# Designing a minibinder for the ribonuclease P protein component

The target is the ribonuclease P protein component of Streptomyces bikiniensis.

Target sequence: MLPTENRLRRREDFATAVRRGRRAGRPLLVVHLRSGATDPHAPGESAPPTRAGFVVSKAVGGAVVRNQVKRRLRHLVCDRLSALPPGSLVVVRALPGAGDADHAQLARDLDAALQRLLGGGTR

Starting binder: DEDEEFEALIEEVDRLSDEDFELFQEFLRRFEERYGEEVVARFVSDTYGEEAAEELDDEIAREFRRELRRFLRRLRRLRRQ

Backbone model:
């Protein structure tokens, strides 16, 4: 379960992650990561917690399948929050094939994307 | 039909290389300069956001699709060279 403070809810924050973040594309999903502060006027203030949002391509399937994929991705990202820089915005977009993928396949693609975006893994 | 065409355009964006996605980000920035940051932020979140979103104005939505189609056509030409 993703805590409320780690949920990306604001329309502007989704847009910021996509417009200003870095992208890593994998076969089953794409990750957009905007690292650093999301408030440009706040140097020296505590960074807000990392926030994650999830989008499932309509090509994945019907609403039931898309909601299942979204829940799986939310769980996977929740387990990896400590690896993300404080103040990050992350958006995960599921691609066609994610509806047929098992948990391990989604996790591998997510980890590969994050590794690329974070420069070689967690510390 | 227009919805299907738009979905195909977004799927093409999904297939961009990470490098070409940076060019798409520049396209968004230039569109923002013309129509305002809030309009583009709303459109991006409507396309990529998790929640159901308000519809954009029909004229702005048509212009975005037209410009996106032109952008993707230009990218295809560059990558054939």
């Amino acid at each position: 379960m993703l805590p409320t403070e780690n949920r990306l809810r604001r329309r502007e924050d989704f847009a910021t992650a996509v417009r200003r973040g870095r992208r890593a594309g994998r076969p089953l999903l794409v990750v957009h990561l905007r690292s650093g502060a999301t408030d440009p006027h706040a140097p020296g203030e505590s960074a807000p917690p990392t926030r994650a949002g999830f989008v499932v391509s309509k090509a994945v399937g019907g609403a039931v399948v898309r909601n299942q994929v979204k829940r799986r991705l939310r769980h996977l990202v929740c387990d990896r929050l400590s690896a993300l820089p404080p103040g990050s915005l992350v958006v995960v977009r599921a691609l066609p094939g994610a509806g047929d993928a098992d948990h391990a396949q989604l996790a591998r693609d997510l980890d590969a994307a994050l590794q690329r975006l974070l420069g070689g893994g967690t510390r | 039909d227009e919805d299907e065409e738009f979905e195909a355009l977004i799927e093409e964006v999904d297939r961009l290389s990470d490098e070409d996605f940076e060019l798409f980000q520049e396209f968004l920035r230039r569109f923002e300069e013309r129509y305002g940051e809030e309009v583009v932020a709303r459109f991006v979140s409507d396309t990529y956001g998790e929640e159901a979103a308000e519809e954009l104005d029909d004229e702005i939505a048509r212009e975005f699709r037209r410009e996106l189609r032109r952008f993707l056509r230009r990218l295809r030409r560059l990558r054939r060279q």

All structures and outcomes here are computed predictions, and none has been tested by experiment.

## The first and third helices

What happens if we change valine 13 to alanine in the binder's first helix? The variant scores far below the starting design and cannot be placed reliably on the target. Val13 only grazes the target's Arg23, so direct contact hardly explains the drop. Its branched side chain may instead support the binder's local shape.

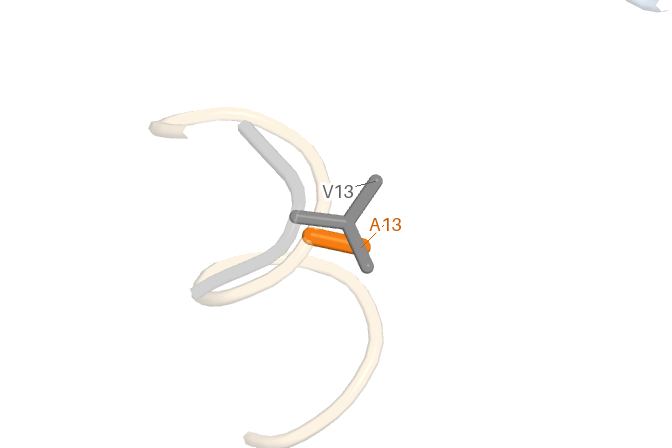
Valine 13 to alanine, with the old side chain gray and the new one orange; target residues, blue in close-ups, are too distant to appear here. The close-ups each come from a single predicted structure, whose polar contacts are dashed; only those that persist from model to model count as bonds in the text.

What about three replacements in the third helix: alanine 41 to glutamate, aspartate 46 to alanine and tyrosine 48 to phenylalanine? Together they are expected to enhance affinity, and this variant becomes the incumbent, the best design so far and the base for further changes.

Glu41 rests against the target's Glu12 and Ala15, where alanine made little contact, though it brings two negative charges close. Position 46 has no lasting target contact in either form. Phe48 keeps tyrosine's contact with the target's Val18 but loses that with Arg93. Dropping the hydroxyl may suit this nonpolar spot, but the three effects cannot be separated here.

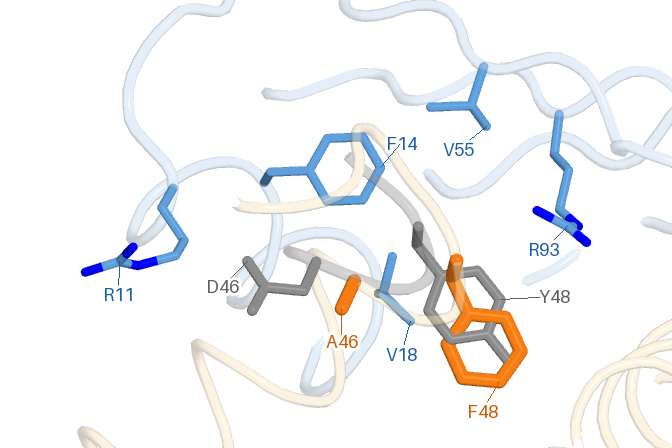
Tyrosine 48 to phenylalanine and aspartate 46 to alanine, with the target's Arg11, Phe14, Val18, Val55 and Arg93.

## Around the target's Arg19

How does the second helix respond to changing glutamine 25 to arginine? The result is expected to be a weaker binder, so the incumbent stays. Both side chains hydrogen-bond to the target's backbone at Val18, Arg19 and Gly21 and lie against Arg19. The cost may arise elsewhere: although some new contacts form, the binder's Glu7 loses its salt bridge to the target's Lys58, and the binder's Asp18 lets go of Ala24 and Gly25.

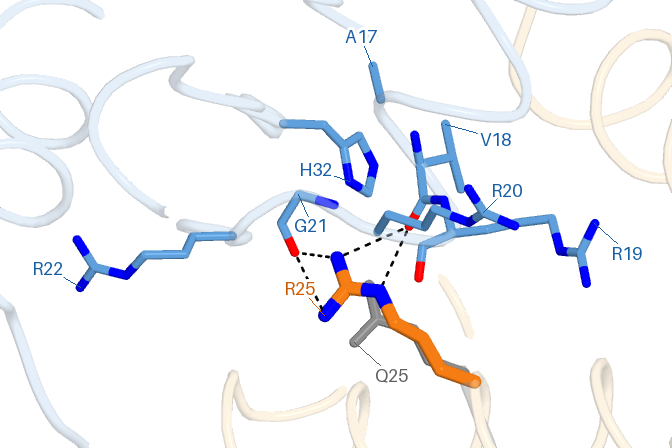
Glutamine 25 to arginine, beside the target's Ala17 through Arg22 and His32.

Does shortening the binder's glutamate 41 to aspartate matter? It scores about level with the incumbent and is not kept. Asp41 stays against the target's Ala15, leaves the like-charged Glu12 and forms a salt bridge with Arg19. That looks like better electrostatics, yet no predicted benefit follows.

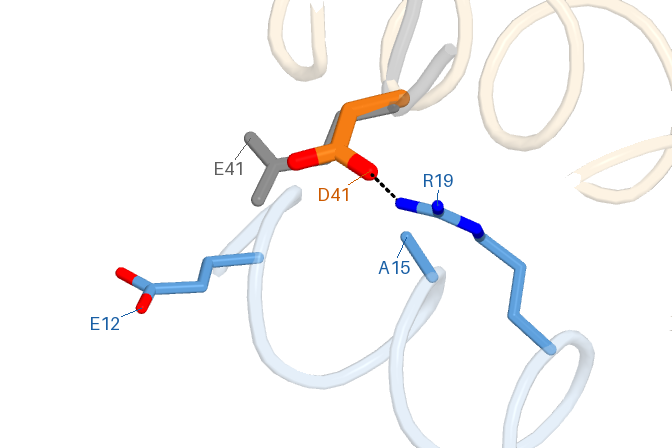
Glutamate 41 to aspartate, with the target's Glu12, Ala15 and Arg19.

## Across the target's strands and neighboring helix

What if all three binder helices at the interface change at once, with aspartate 14 to glutamate, phenylalanine 21 to tyrosine and serine 45 to glutamate? This is expected to reduce affinity sharply, and no dependable binding arrangement emerges.

In the incumbent, Asp14 pairs with the target's Arg93, touches Leu95 and hydrogen-bonds through its own backbone to Arg23. Phe21 lies against the target's Arg23 and His32, and Ser45 against its Arg11. Every replacement adds bulk, which may crowd a close fit, but none can be blamed individually.

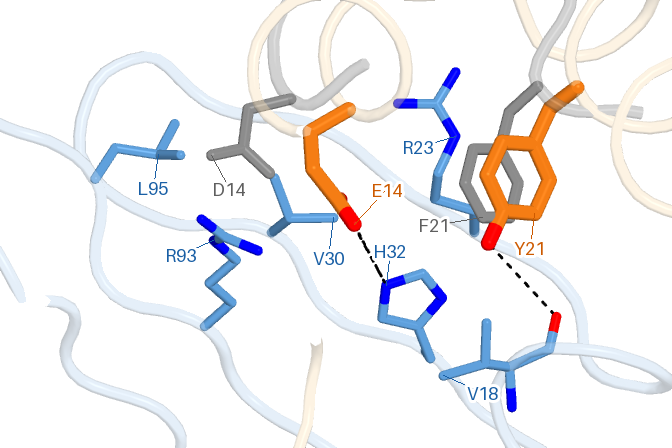
Aspartate 14 to glutamate and phenylalanine 21 to tyrosine, with target residues including Arg23, His32, Arg93 and Leu95.

What comes of changing glycine 49 to glutamine, in the loop after the binder's third helix? Predicted affinity is essentially unchanged, and glycine stays. Gln49 settles against the target's Phe14, which glycine only brushed. Salt bridges to the target's Arg19 appear while the one to Lys58 disappears, so gains and losses may cancel.

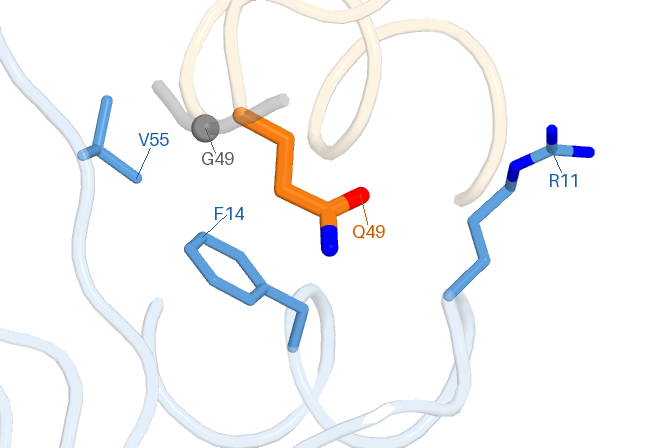
Glycine 49 to glutamine, with the target's Arg11, Phe14 and Val55.

## The target's stretch from Glu12 to Gly21

How does a nonpolar replacement, the binder's glutamine 25 to leucine, fare? It is expected to be a much weaker binder than the incumbent, with no convincing placement on the target. Leucine is similar in size, but its side chain cannot donate hydrogen bonds to the target's backbone at Val18, Arg19 and Gly21. Arginine kept those bonds and cost less, which suggests that this site needs a donor.

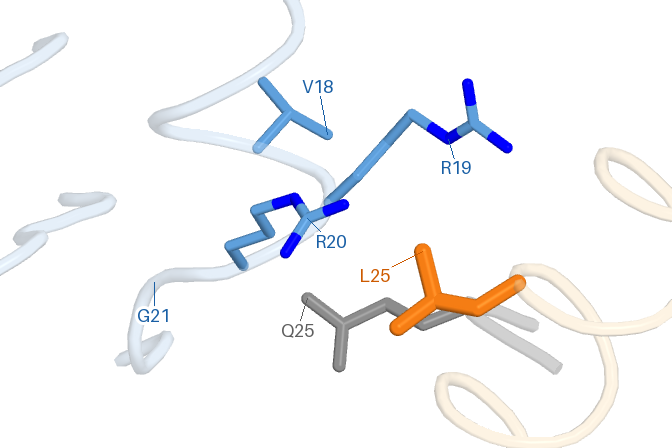
Glutamine 25 to leucine, with the target's Val18, Arg19, Arg20 and Gly21.

And if we return the binder's glutamate 41 to alanine? The variant scores much like the incumbent, so Glu41 remains. Alanine gives up the contact with the target's Glu12 and only skims Arg11, Ala15 and Arg19. Since alanine, aspartate and glutamate perform alike here, the earlier gain from three replacements probably came from position 46, position 48 or both.

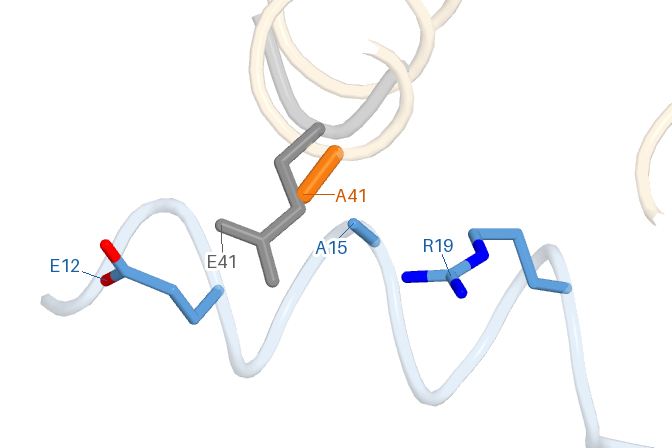
Glutamate 41 to alanine, with the target's Glu12, Ala15 and Arg19.

## Backbone contacts near the target's Arg93 and Arg19

What does threonine 47 to methionine do in the binder's third helix? It scores above the incumbent and is carried forward. Thr47 made only glancing contact with the target's Arg93, whereas Met47 hydrogen-bonds to it through its backbone. The binder's Glu51 also gains a salt bridge to the target's Arg11. Methionine favors helices more than threonine does, so it may help by positioning the end of this helix.

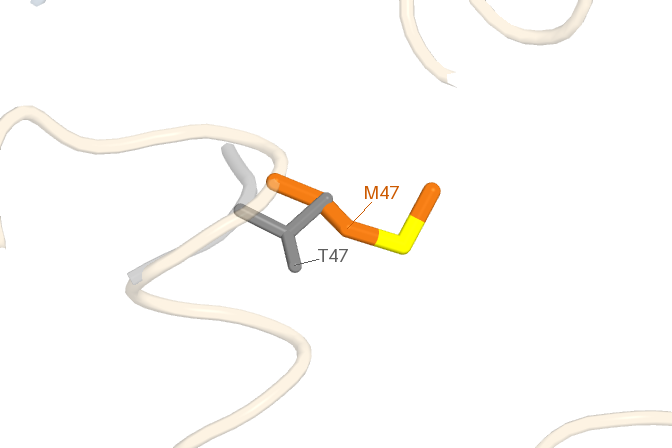
Threonine 47 to methionine, with no target residue near enough to be drawn.

With Met47 present, what is the effect of glutamine 25 to arginine? Again it is expected to reduce affinity, and it is set aside. The hydrogen bonds to the target's backbone persist, and the binder's Val13, Phe21 and Leu28 add contacts, but its Glu51 loses the bridge to Arg11. Placing a positive charge beside the target's Arg19 and Arg20 may also carry a cost.

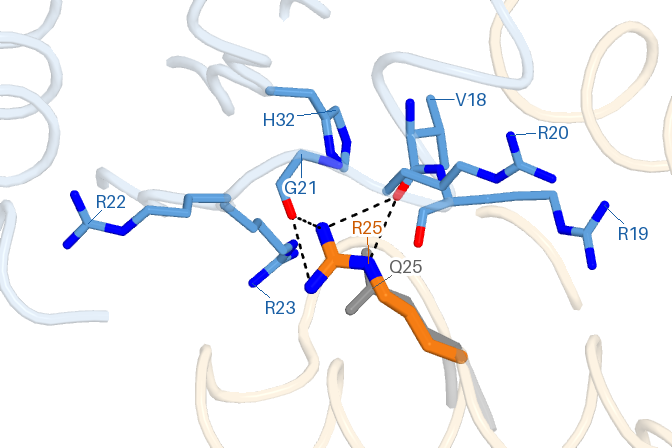
Glutamine 25 to arginine, with the target's Val18 through Arg23 and His32.

## The first helix and the target's Lys58

What follows from changing the binder's glutamate 7 to tryptophan? This variant scores below the incumbent and is dropped. Tryptophan still leans on the target's Lys58 but cannot form glutamate's salt bridge, suggesting that charge is useful here. Distant contacts shift too, including losses at the binder's Met47 and Glu51, so the cause may not be purely local.

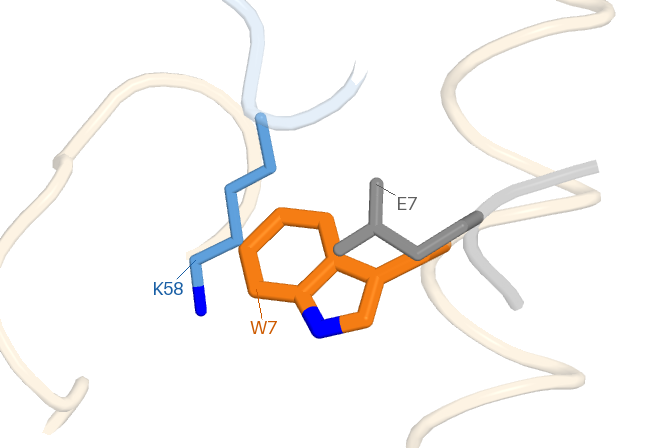
Glutamate 7 to tryptophan, with the target's Lys58.

Does leucine 9 to methionine, in the same helix, make a difference? The variant is expected to be a stronger binder and becomes the incumbent. Neither residue touches the target consistently, and the binder even loses Glu7's packing against Lys58 and Met47's hydrogen bond to Arg93. The contacts do not explain this gain.

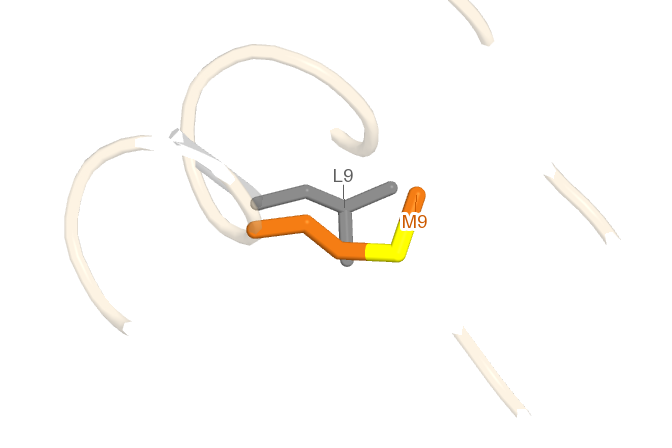
Leucine 9 to methionine, with no target residue close enough to show.

## The second helix and its flanks

What if glutamate 11 to arginine in the binder's first helix and leucine 16 to alanine in the following loop accompany glutamine 25 to arginine? The combination scores far below the incumbent and is discarded.

The binder's new Arg11 meets the target's Ala59, which glutamate scarcely reached. Ala16 keeps its backbone bond to the target's Arg23, and Arg25 preserves glutamine's bonds. Elsewhere, the binder's Glu37 and Glu41 lose contacts while its Arg15 and Glu50 gain some. Added positive charge facing an arginine-rich target, or lost support from Leu16, could be responsible.

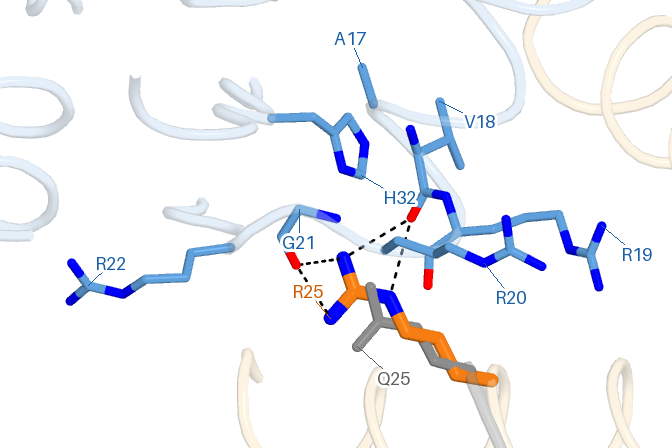
Glutamine 25 to arginine, shown with the target's Ala17 through Arg22 and His32.

How does glutamine 25 to arginine fare alongside phenylalanine 43 to isoleucine and serine 45 to leucine, both in the binder's third helix? This set is expected to enhance affinity over the incumbent, and all three are kept.

Arg25 makes the familiar hydrogen bonds, and position 43 has no persistent target contact before or after. Leu45 retains serine's contact with the target's Arg11 and also reaches Phe14, while the binder's Glu11 and Arg15 gain contacts. Leucine against an aromatic ring is a plausible source of the gain, especially as Arg25 alone scored lower twice, but no variant isolates it.

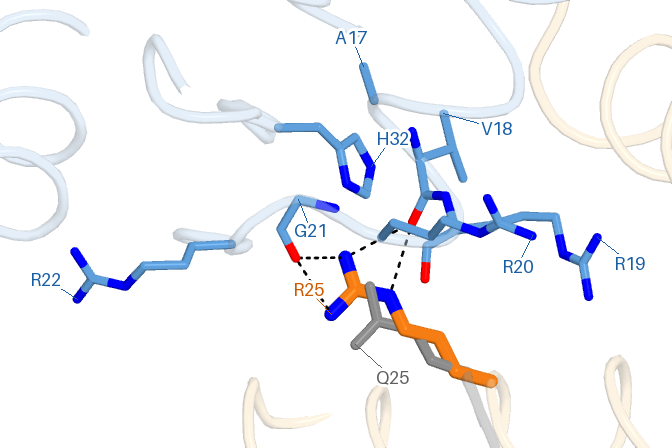
Glutamine 25 to arginine, among target residues including Val18, Arg19, Gly21 and His32.

## The whole interface

That last variant is the best overall and is expected to be a much stronger binder than the starting design. It carries Met9, Arg25, Glu41, Ile43, Leu45, Ala46, Met47 and Phe48, and its interface is predicted with confidence.

Final binder: DEDEEFEAMIEEVDRLSDEDFELFREFLRRFEERYGEEVVERIVLAMFGEEAAEELDDEIAREFRRELRRFLRRLRRLRRQ

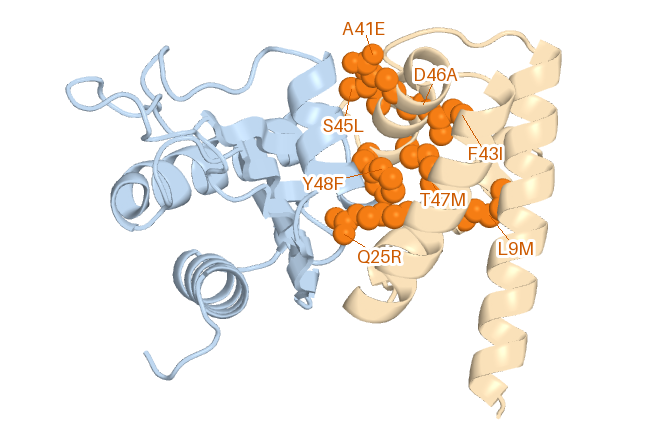
The final complex, with the target pale blue, the binder pale orange and side chains that differ from the start as orange spheres.

The predictions favor acidic side chains facing this target's positive charges: binder Glu7 to Lys58, Asp14 to Arg93, Asp18 to Arg23 and Arg116, Glu32 to Arg19, and Glu50 to Lys70. They also favor a nonpolar patch, with binder Val44, Leu45 and Phe48 around the target's Phe14 and Val18, and binder Phe21 against Arg23 and His32.

Binder position 25 appears to need a hydrogen-bond donor for the target's backbone, with glutamine preferred to arginine in direct comparisons. The backbone of binder residues 13, 14 and 16 holds the target's Arg23, while position 41 is tolerant.

The predictions argue against alanine at binder position 13, leucine at 25 and tryptophan at 7. They also disfavor enlarging positions 14, 21 and 45 together, or combining arginines at 11 and 25 with alanine at 16.